A tryptophan on one helix is the landmark of this site on a helix-turn-helix transcriptional regulator from Microbacterium. Around it lie leucines, tyrosines and another tryptophan, with glutamates and a loop near the start of the chain to one side. The binder is a nanobody.

Target sequence: MTTESTHSTLAGGDHIDGRHESDLPDLLTIDELSNYLQVSKQTIYYWQKIGTGPKPFKLGKHLRWNKQSVLDWLHELEVA

Starting nanobody: QVQLQESGGGLVQAGGSLRLSCAASGNNFRVLLMGWYRQAPGKERELVASIFQTVFIRYADSVKGRFTISRDNAKNTVYLQMNSLKPEDTAVYYCAAIVTDLFDGTGRGGPLYYYWGQGTQVTVSS

Predicted structure:
Amino acid sequence: MTTESTHSTLAGGDHIDGRHESDLPDLLTIDELSNYLQVSKQTIYYWQKIGTGPKPFKLGKHLRWNKQSVLDWLHELEVA
Amino acid sequence: QVQLQESGGGLVQAGGSLRLSCAASGNNFRVLLMGWYRQAPGKERELVASIFQTVFIRYADSVKGRFTISRDNAKNTVYLQMNSLKPEDTAVYYCAAIVTDLFDGTGRGGPLYYYWGQGTQVTVSS
Repeated sequence: MTTESTHSTLAGGDHIDGRHESDLPDLLTIDELSNYLQVSKQTIYYWQKIGTGPKPFKLGKHLRWNKQSVLDWLHELEVA
Repeated sequence: QVQLQESGGGLVQAGGSLRLSCAASGNNFRVLLMGWYRQAPGKERELVASIFQTVFIRYADSVKGRFTISRDNAKNTVYLQMNSLKPEDTAVYYCAAIVTDLFDGTGRGGPLYYYWGQGTQVTVSS
């Protein structure tokens, strides 16, 4: 990203309890993703069921998310 | 159903400022992303600024440093403060929102829905 905003890609505005891209770990659990997106775990699982939301992969029996998959999904929301 | 109500457009001289507002109203929904897009005559609509929840903010390169997006979640309202306006900023500005339904008291969200406002004209004179 070549933008020079104070948040590189996201951040810089008034935030209640927010996260920046730089704070996002490379690999996220469901708890981390829920906290980062500020939505419930139930919401994330529902999105998976209907084919939307950030794309997960399985690590053993558990779902995980790569940082890039979360960012790709956020970008998809911005495309009109 | 969700409705978007835009306000704040108008005519301003170059170097001036305007503040746009867009309020989302309805029942049993949560706004995930709000954004401003603009379309000048003969051009494609382009993203100006967006904010996901309160944390993920993106700006078009052409407005970075001059425009600031902010959001009041209690009012489901997004603002665009436009400073140092240029004639090139002249366009119809559209508010957009991506929302999710709240299931019946459970705190769960549902499918994603996209809404657009009617647009507000911003004209920057030389």

Nothing here is measured in a lab: the structures are computed, and so is the effect of each edit. Residues are numbered sequentially along each chain, not by an antibody scheme. Every round edits the nanobody and is compared with the reference, the best design so far.

Problem: What happens when Arg58Phe replaces a positive charge in CDR2 with an aromatic ring?

Solution: Predicted binding is about the same, and the reference stays. Arg58 lies against the target's Glu78 and forms a salt bridge with it. Phenylalanine keeps the packing in a shifted pose, which suggests that this particular bridge is dispensable.

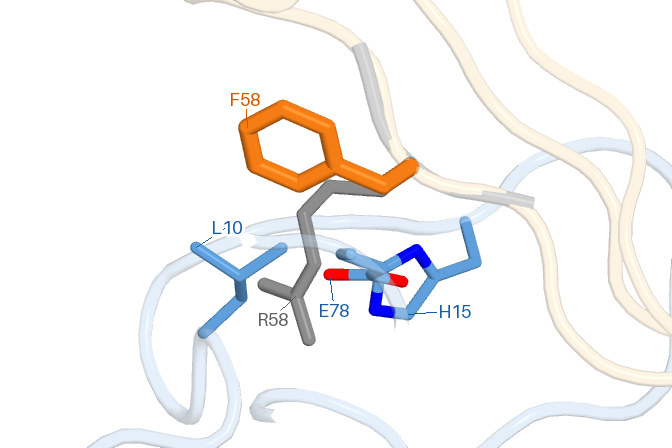
Arg58Phe near target Leu10, His15 and Glu78, with the old side chain in gray, the new one in orange and target residues in blue. In every panel, a dashed line is a polar contact in that particular model; a bond that most other predictions lack is treated as absent in the text.

Problem: How does the design respond to Leu33Ile, which moves a side-chain branch in CDR1?

Solution: Predicted binding is weaker, so the edit is dropped. Leu33 only grazes the target's Leu77 and Glu78, whereas isoleucine packs against Leu77. But the pose shifts: binder Phe52 loses Leu77, and binder Gln53 loses its packing and hydrogen bond with target Gln38. The local gain seems to cost more elsewhere.

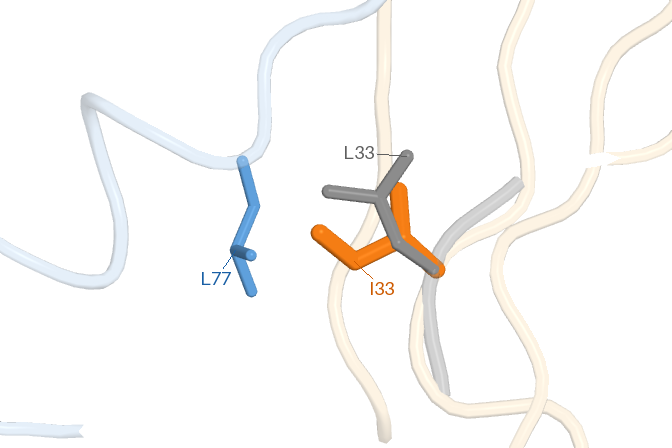
Leu33Ile beside target Leu77, with the old binder overlaid on the new pose.

Problem: What comes of combining Leu32Met in CDR1, Ser50Leu and Phe52Val in CDR2, and Gly107Thr in CDR3?

Solution: The design scores far below the reference and is discarded. In the reference, Leu32 rests on target Trp47, Ser50 hydrogen-bonds to target Glu78, and Gly107 brushes target Ser40 and Thr43. Phe52 covers the target's Leu37, Trp73, Leu74 and Leu77, a patch that valine is probably too small to fill. With four edits and no reliable pose, however, the cause cannot be singled out.

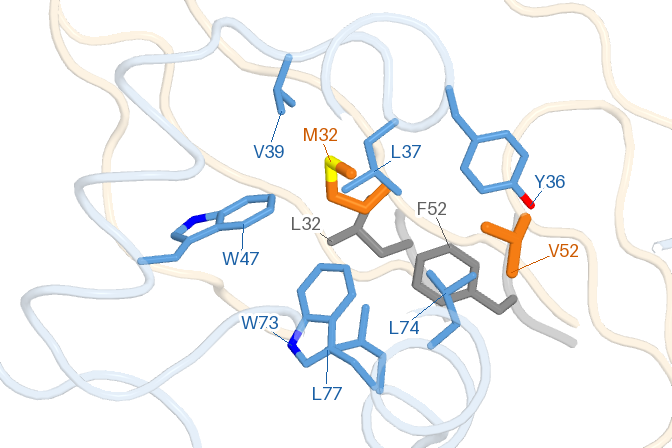
Phe52Val and Leu32Met with target residues including Leu37, Trp47, Trp73 and Leu74.

Problem: How do Leu32Phe and Leu33Phe in CDR1 fare alongside Phe52Glu in CDR2 and Pro111Ile in CDR3?

Solution: The set is predicted to impair binding severely and is rejected. Again the binder cannot be placed with confidence. Glutamate brings a charge to the hydrophobic patch under Phe52, the new rings may crowd CDR1, and isoleucine replaces a proline that rests on target Tyr46 and Ile50. Any of these could contribute.

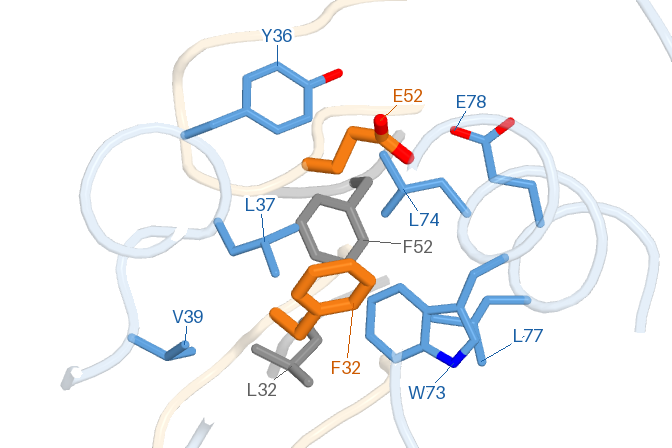
Phe52Glu and Leu32Phe with target residues including Leu37, Trp73, Leu74 and Leu77.

Problem: What does Gly110Tyr do by adding a large side chain to CDR3?

Solution: It is predicted to destabilize the complex and is not kept. The backbone of Gly110 hydrogen-bonds to target Trp47, while tyrosine finds no lasting contact in the shifted pose. Glycine allows backbone shapes that other residues resist, and the bond may depend on one.

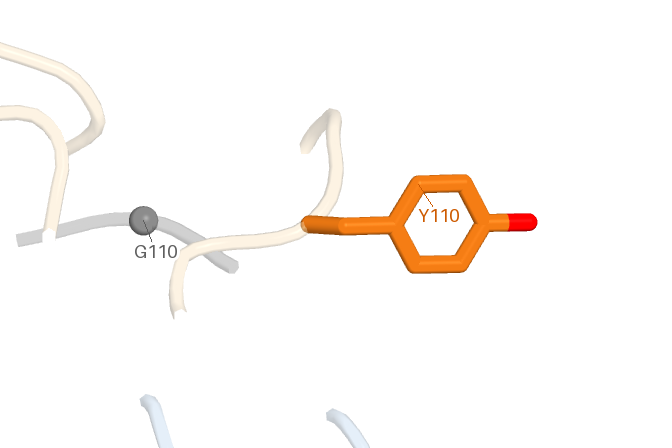
Gly110Tyr with the old binder overlaid on the new pose and no target residue near enough to draw.

Problem: What is the effect of the hydroxyl that Phe56Tyr adds in CDR2?

Solution: The variant scores level with the reference, which stands. Phe56 touches the target's Tyr36 and Leu74. Tyrosine keeps only Leu74 as the pose moves, and its hydroxyl gains no hydrogen bond to the target.

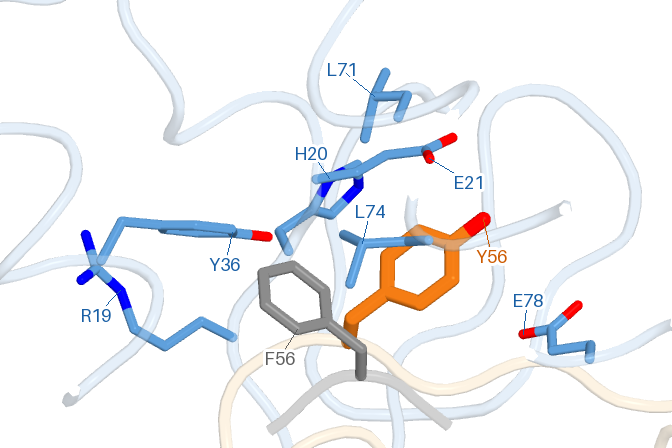
Phe56Tyr among target residues including Glu21, Tyr36, Leu74 and Glu78.

Problem: And if Phe56Leu removes the ring at the same position?

Solution: Predicted binding again hardly changes, and phenylalanine stays. Leucine also holds target Leu74 and lets go of target Tyr36. The position apparently needs no aromatic ring.

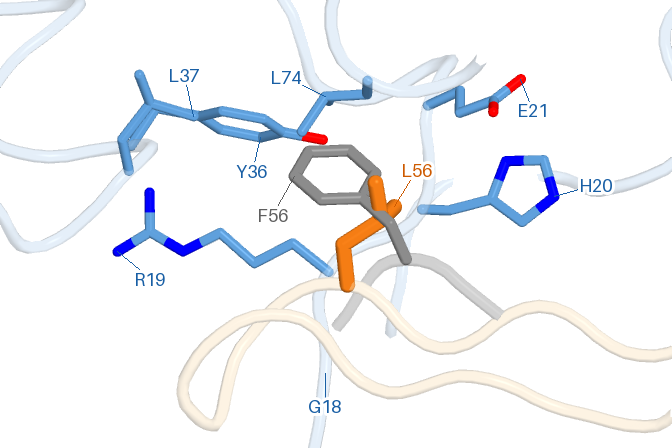
Phe56Leu among target residues including Glu21, Tyr36, Leu37 and Leu74.

Problem: What follows when Thr100Tyr enlarges a small polar residue in CDR3?

Solution: Predicted binding is stronger, and this design becomes the reference. Threonine scarcely reaches target Trp47, but tyrosine packs against it. Binder Leu32 also gains target Trp73, while binder Arg30 loses a hydrogen bond to the backbone of target Gln38. Fuller burial of the two tryptophans likely outweighs that loss.

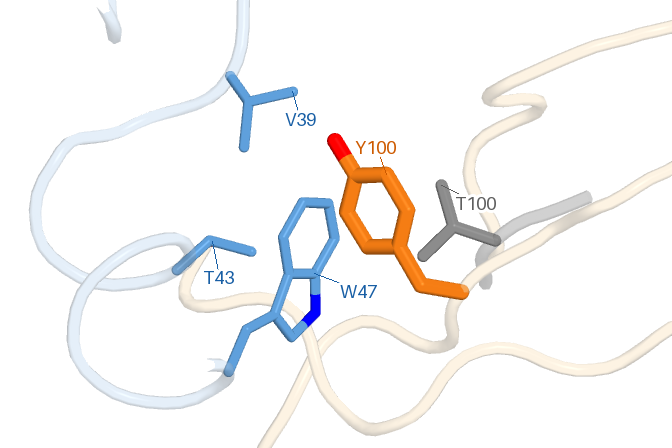
Thr100Tyr beside target Val39, Thr43 and Trp47.

Problem: How does Leu112Asp, a negative charge in CDR3, affect the complex?

Solution: Predicted binding is much weaker, and the reference is unchanged. Leu112 packs on target Trp47, whereas aspartate has no stable partner. The pose shifts, and binder Tyr100, Arg108 and Gly109 lose their contacts with target Trp47, Gln42 and Thr43, respectively. New contacts from binder Pro111 to target Thr52 and Trp73 do not compensate. The leucine probably helps seat the whole loop.

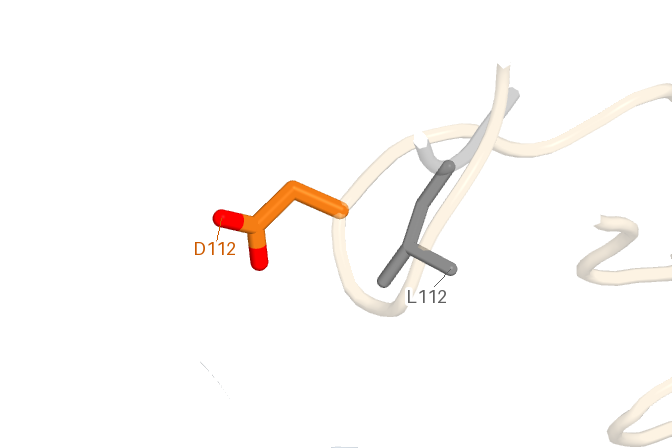
Leu112Asp with the old binder overlaid on the new pose and no target residue within drawing range.

Problem: What results from Ser50Lys, Gln53Val and Val55Met in CDR2, together with Arg108Asn in CDR3?

Solution: The combination scores below the reference and is set aside. Lys50 trades serine's hydrogen bond to target Glu78 for a salt bridge and bonds to the target backbone. Asn108 adds hydrogen bonds to target Ser40 and Gln42. Against that, Val53 lacks glutamine's bonds to the backbone of target Leu37 and Gln38, and Met55 meets target Asp17, giving up valine's backbone pairing with target Arg19. In the shifted pose, binder Tyr37 also loses target Glu78, and binder Phe52 loses target Leu37. The losses seem to dominate, though no edit is isolated.

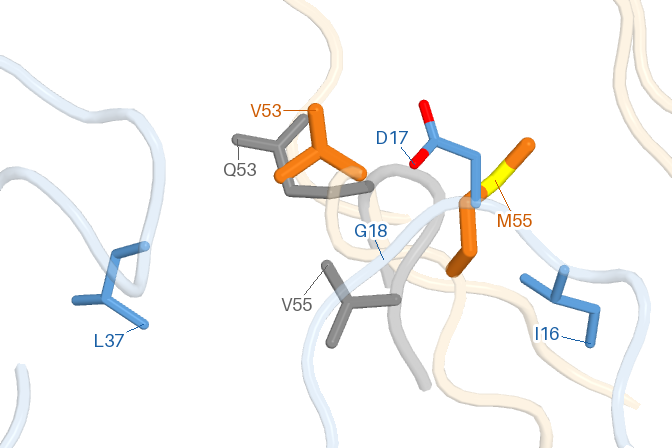
Val55Met and Gln53Val near target Ile16, Asp17, Gly18 and Leu37, with the old binder overlaid on the new pose.

Problem: Where do Val55Arg, Phe56Leu and Tyr59Met in CDR2 lead when joined by Gly110Tyr in CDR3?

Solution: Together they are predicted to impair binding, and none is kept. Arg55 moves to target Tyr36, losing the backbone pairing with target Arg19. Leu56 only skims target Glu21, where phenylalanine packs in this reference, and Met59 gives up tyrosine's contact with target Asp14. This time Tyr110 lies against target Tyr46 and Ile50, but it again lacks glycine's bond to target Trp47. Binder Gly109 takes up a bond to that tryptophan as the pose shifts, yet binder Tyr100 loses contact with it. Gly110Tyr is a plausible contributor, given its earlier result.

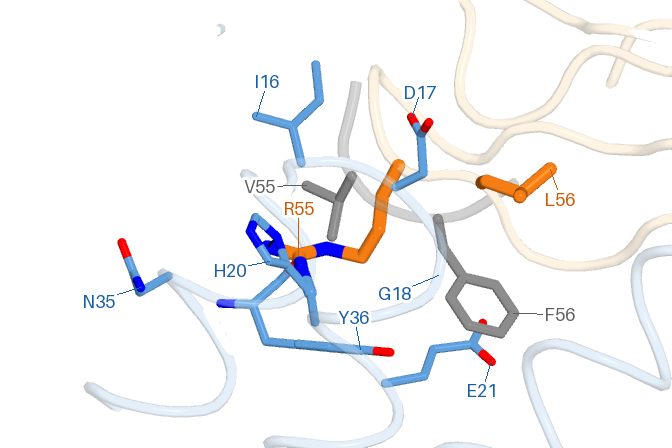
Val55Arg and Phe56Leu with target residues including Asp17, Glu21 and Tyr36.

Problem: What happens when CDR3 takes Ile98Phe, Gly107Ser, Arg108Glu and Tyr114His at once?

Solution: The set is predicted to improve binding, and all four edits enter the reference. Phe98 keeps isoleucine's contact with target Leu77 and extends to target Ala80. Glu108 still lies on target Gln42 despite the reversed charge, His114 stays on Ala80, and Ser107 makes no persistent contact. Binder Leu47 and Ser50 lose target Glu78. The wider reach of Phe98 may help, but the credit belongs to the group.

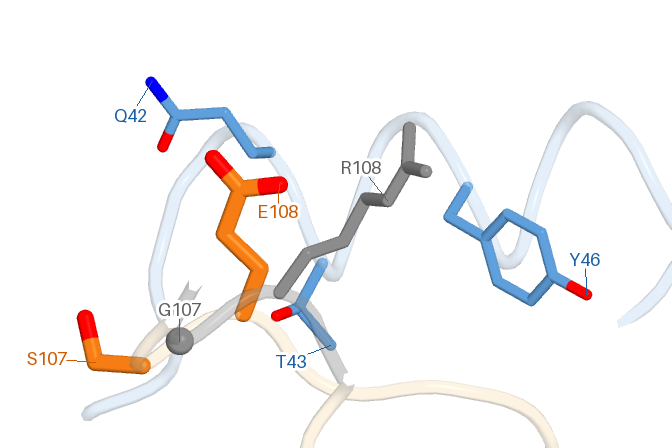
Arg108Glu and Gly107Ser beside target Gln42, Thr43 and Tyr46.

Problem: How does a positive charge fare in CDR2 with Phe56Arg?

Solution: The edit is predicted to stabilize the complex and is carried forward. Arginine keeps phenylalanine's packing on target Leu74 and adds salt bridges to target Glu21 and Glu78. As the pose adjusts, binder Val55 gains target Tyr36 and binder Tyr100 gains target Thr43. Tyrosine and leucine also reach Leu74 without a predicted benefit, so the charged tip is the likely advantage.

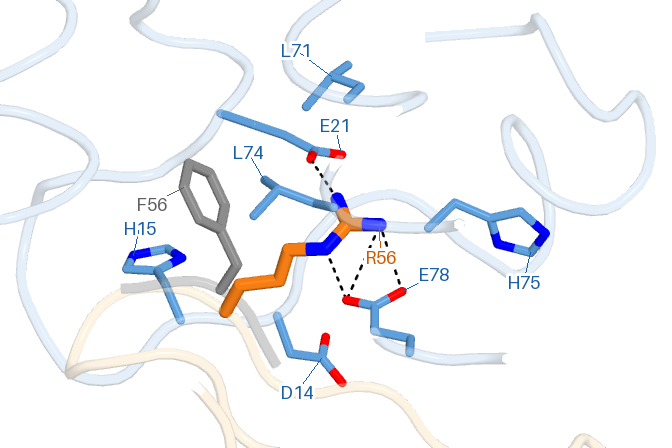
Phe56Arg among target residues including Glu21, Leu74 and Glu78.

Problem: What does Leu32Met do on its own in CDR1?

Solution: It scores far below the reference, so leucine stays. Leu32 touches both of the target's tryptophans, Trp47 and Trp73. Methionine keeps Trp47 but exchanges Trp73 for target Val39 in a shifted pose. Leucine's branched shape may fit better than a flexible chain, although that exchange hardly explains so large a drop.

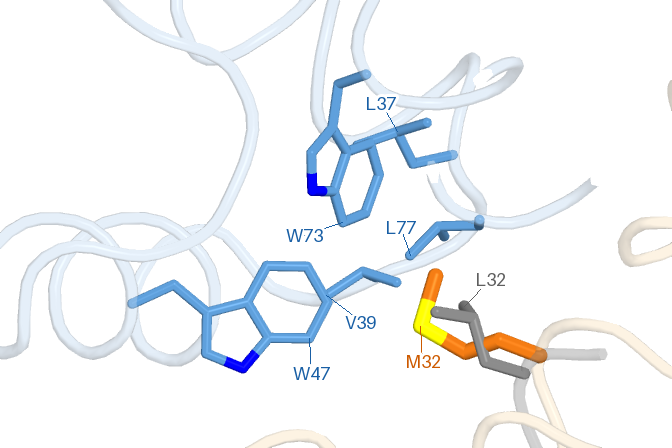
Leu32Met with target Leu37, Val39, Trp47, Trp73 and Leu77.

Problem: What changes when Pro111Ser opens up a rigid position in CDR3?

Solution: Predicted binding is essentially unchanged, and the reference holds. Proline packs on target Tyr46 and Ile50, which serine merely grazes. That packing appears to contribute little.

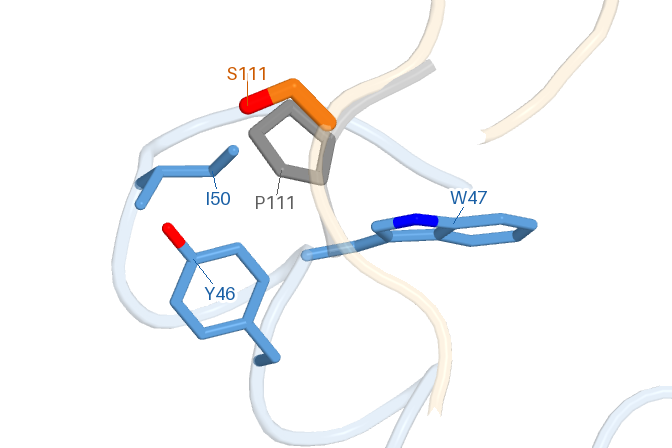
Pro111Ser beside target Tyr46, Trp47 and Ile50.

Problem: What is the result of Leu112Lys, a long, positively charged side chain in CDR3?

Solution: It is predicted to destabilize the complex greatly and is dropped. Lysine loses leucine's contact with target Trp47, and binder Gly110 loses its hydrogen bond to that residue. Binder Pro111 also leaves target Tyr46, and binder Tyr37 stops packing on target Glu78, though binder Phe52 regains target Leu77. Since both charges fare badly here, the position probably needs a hydrophobic side chain.

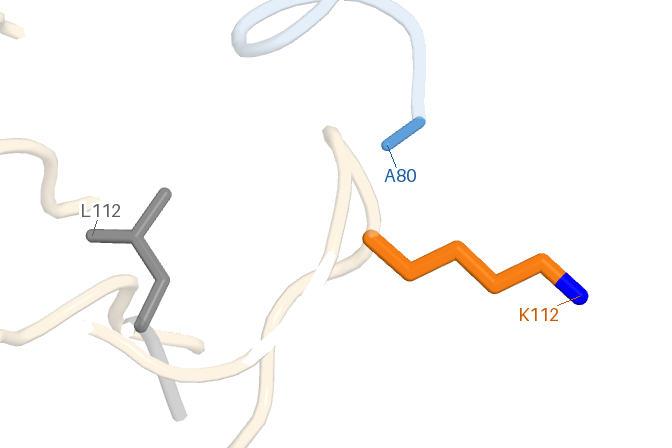
Leu112Lys with target Ala80, the old binder overlaid on the new pose.

Problem: What happens when Thr54Val swaps a hydroxyl for a methyl group in CDR2?

Solution: The two designs score about alike, and threonine remains. Thr54 hydrogen-bonds to target Asp17 and Gln38, while valine holds no consistent contact. Elsewhere, binder Tyr100 gains target Val39 and binder Leu112 gains target Trp73, while binder Leu32, Phe52 and Val55 each lose a contact. The changes may offset one another.

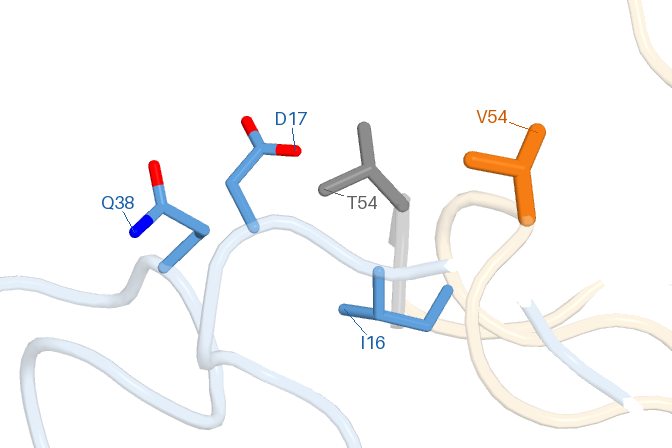
Thr54Val beside target Ile16, Asp17 and Gln38.

The best design carries Phe56Arg, Ile98Phe, Thr100Tyr, Gly107Ser, Arg108Glu and Tyr114His. Its predicted binding is far stronger than that of the starting nanobody, and its interface is modelled with confidence.

Final nanobody: QVQLQESGGGLVQAGGSLRLSCAASGNNFRVLLMGWYRQAPGKERELVASIFQTVRIRYADSVKGRFTISRDNAKNTVYLQMNSLKPEDTAVYYCAAFVYDLFDGTSEGGPLYHYWGQGTQVTVSS

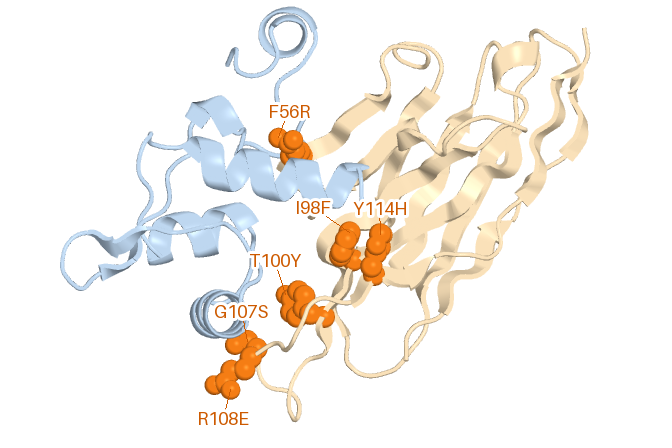
The final complex, with the target in pale blue, the binder in pale orange and side chains that differ from the start as orange spheres.

For this target, the predictions favor enclosing its Trp47 with leucines at binder positions 32 and 112, tyrosine at 100, and glycine at 110 for a backbone hydrogen bond. They also favor arginine at binder position 56, where it can lie on target Leu74 and reach target Glu21 and Glu78. Binder Phe52 covers target Leu37, Trp73 and Leu74, Gln53 bonds to the target backbone, and Phe98 spans target Leu77 and Ala80, although these three are only edited in groups.

Binder positions 54, 58 and 111 appear more forgiving. The predictions argue against either charge at 112, tyrosine at 110, methionine at 32 and isoleucine at 33: even a conservative hydrophobic swap can move the binder and cost contacts elsewhere.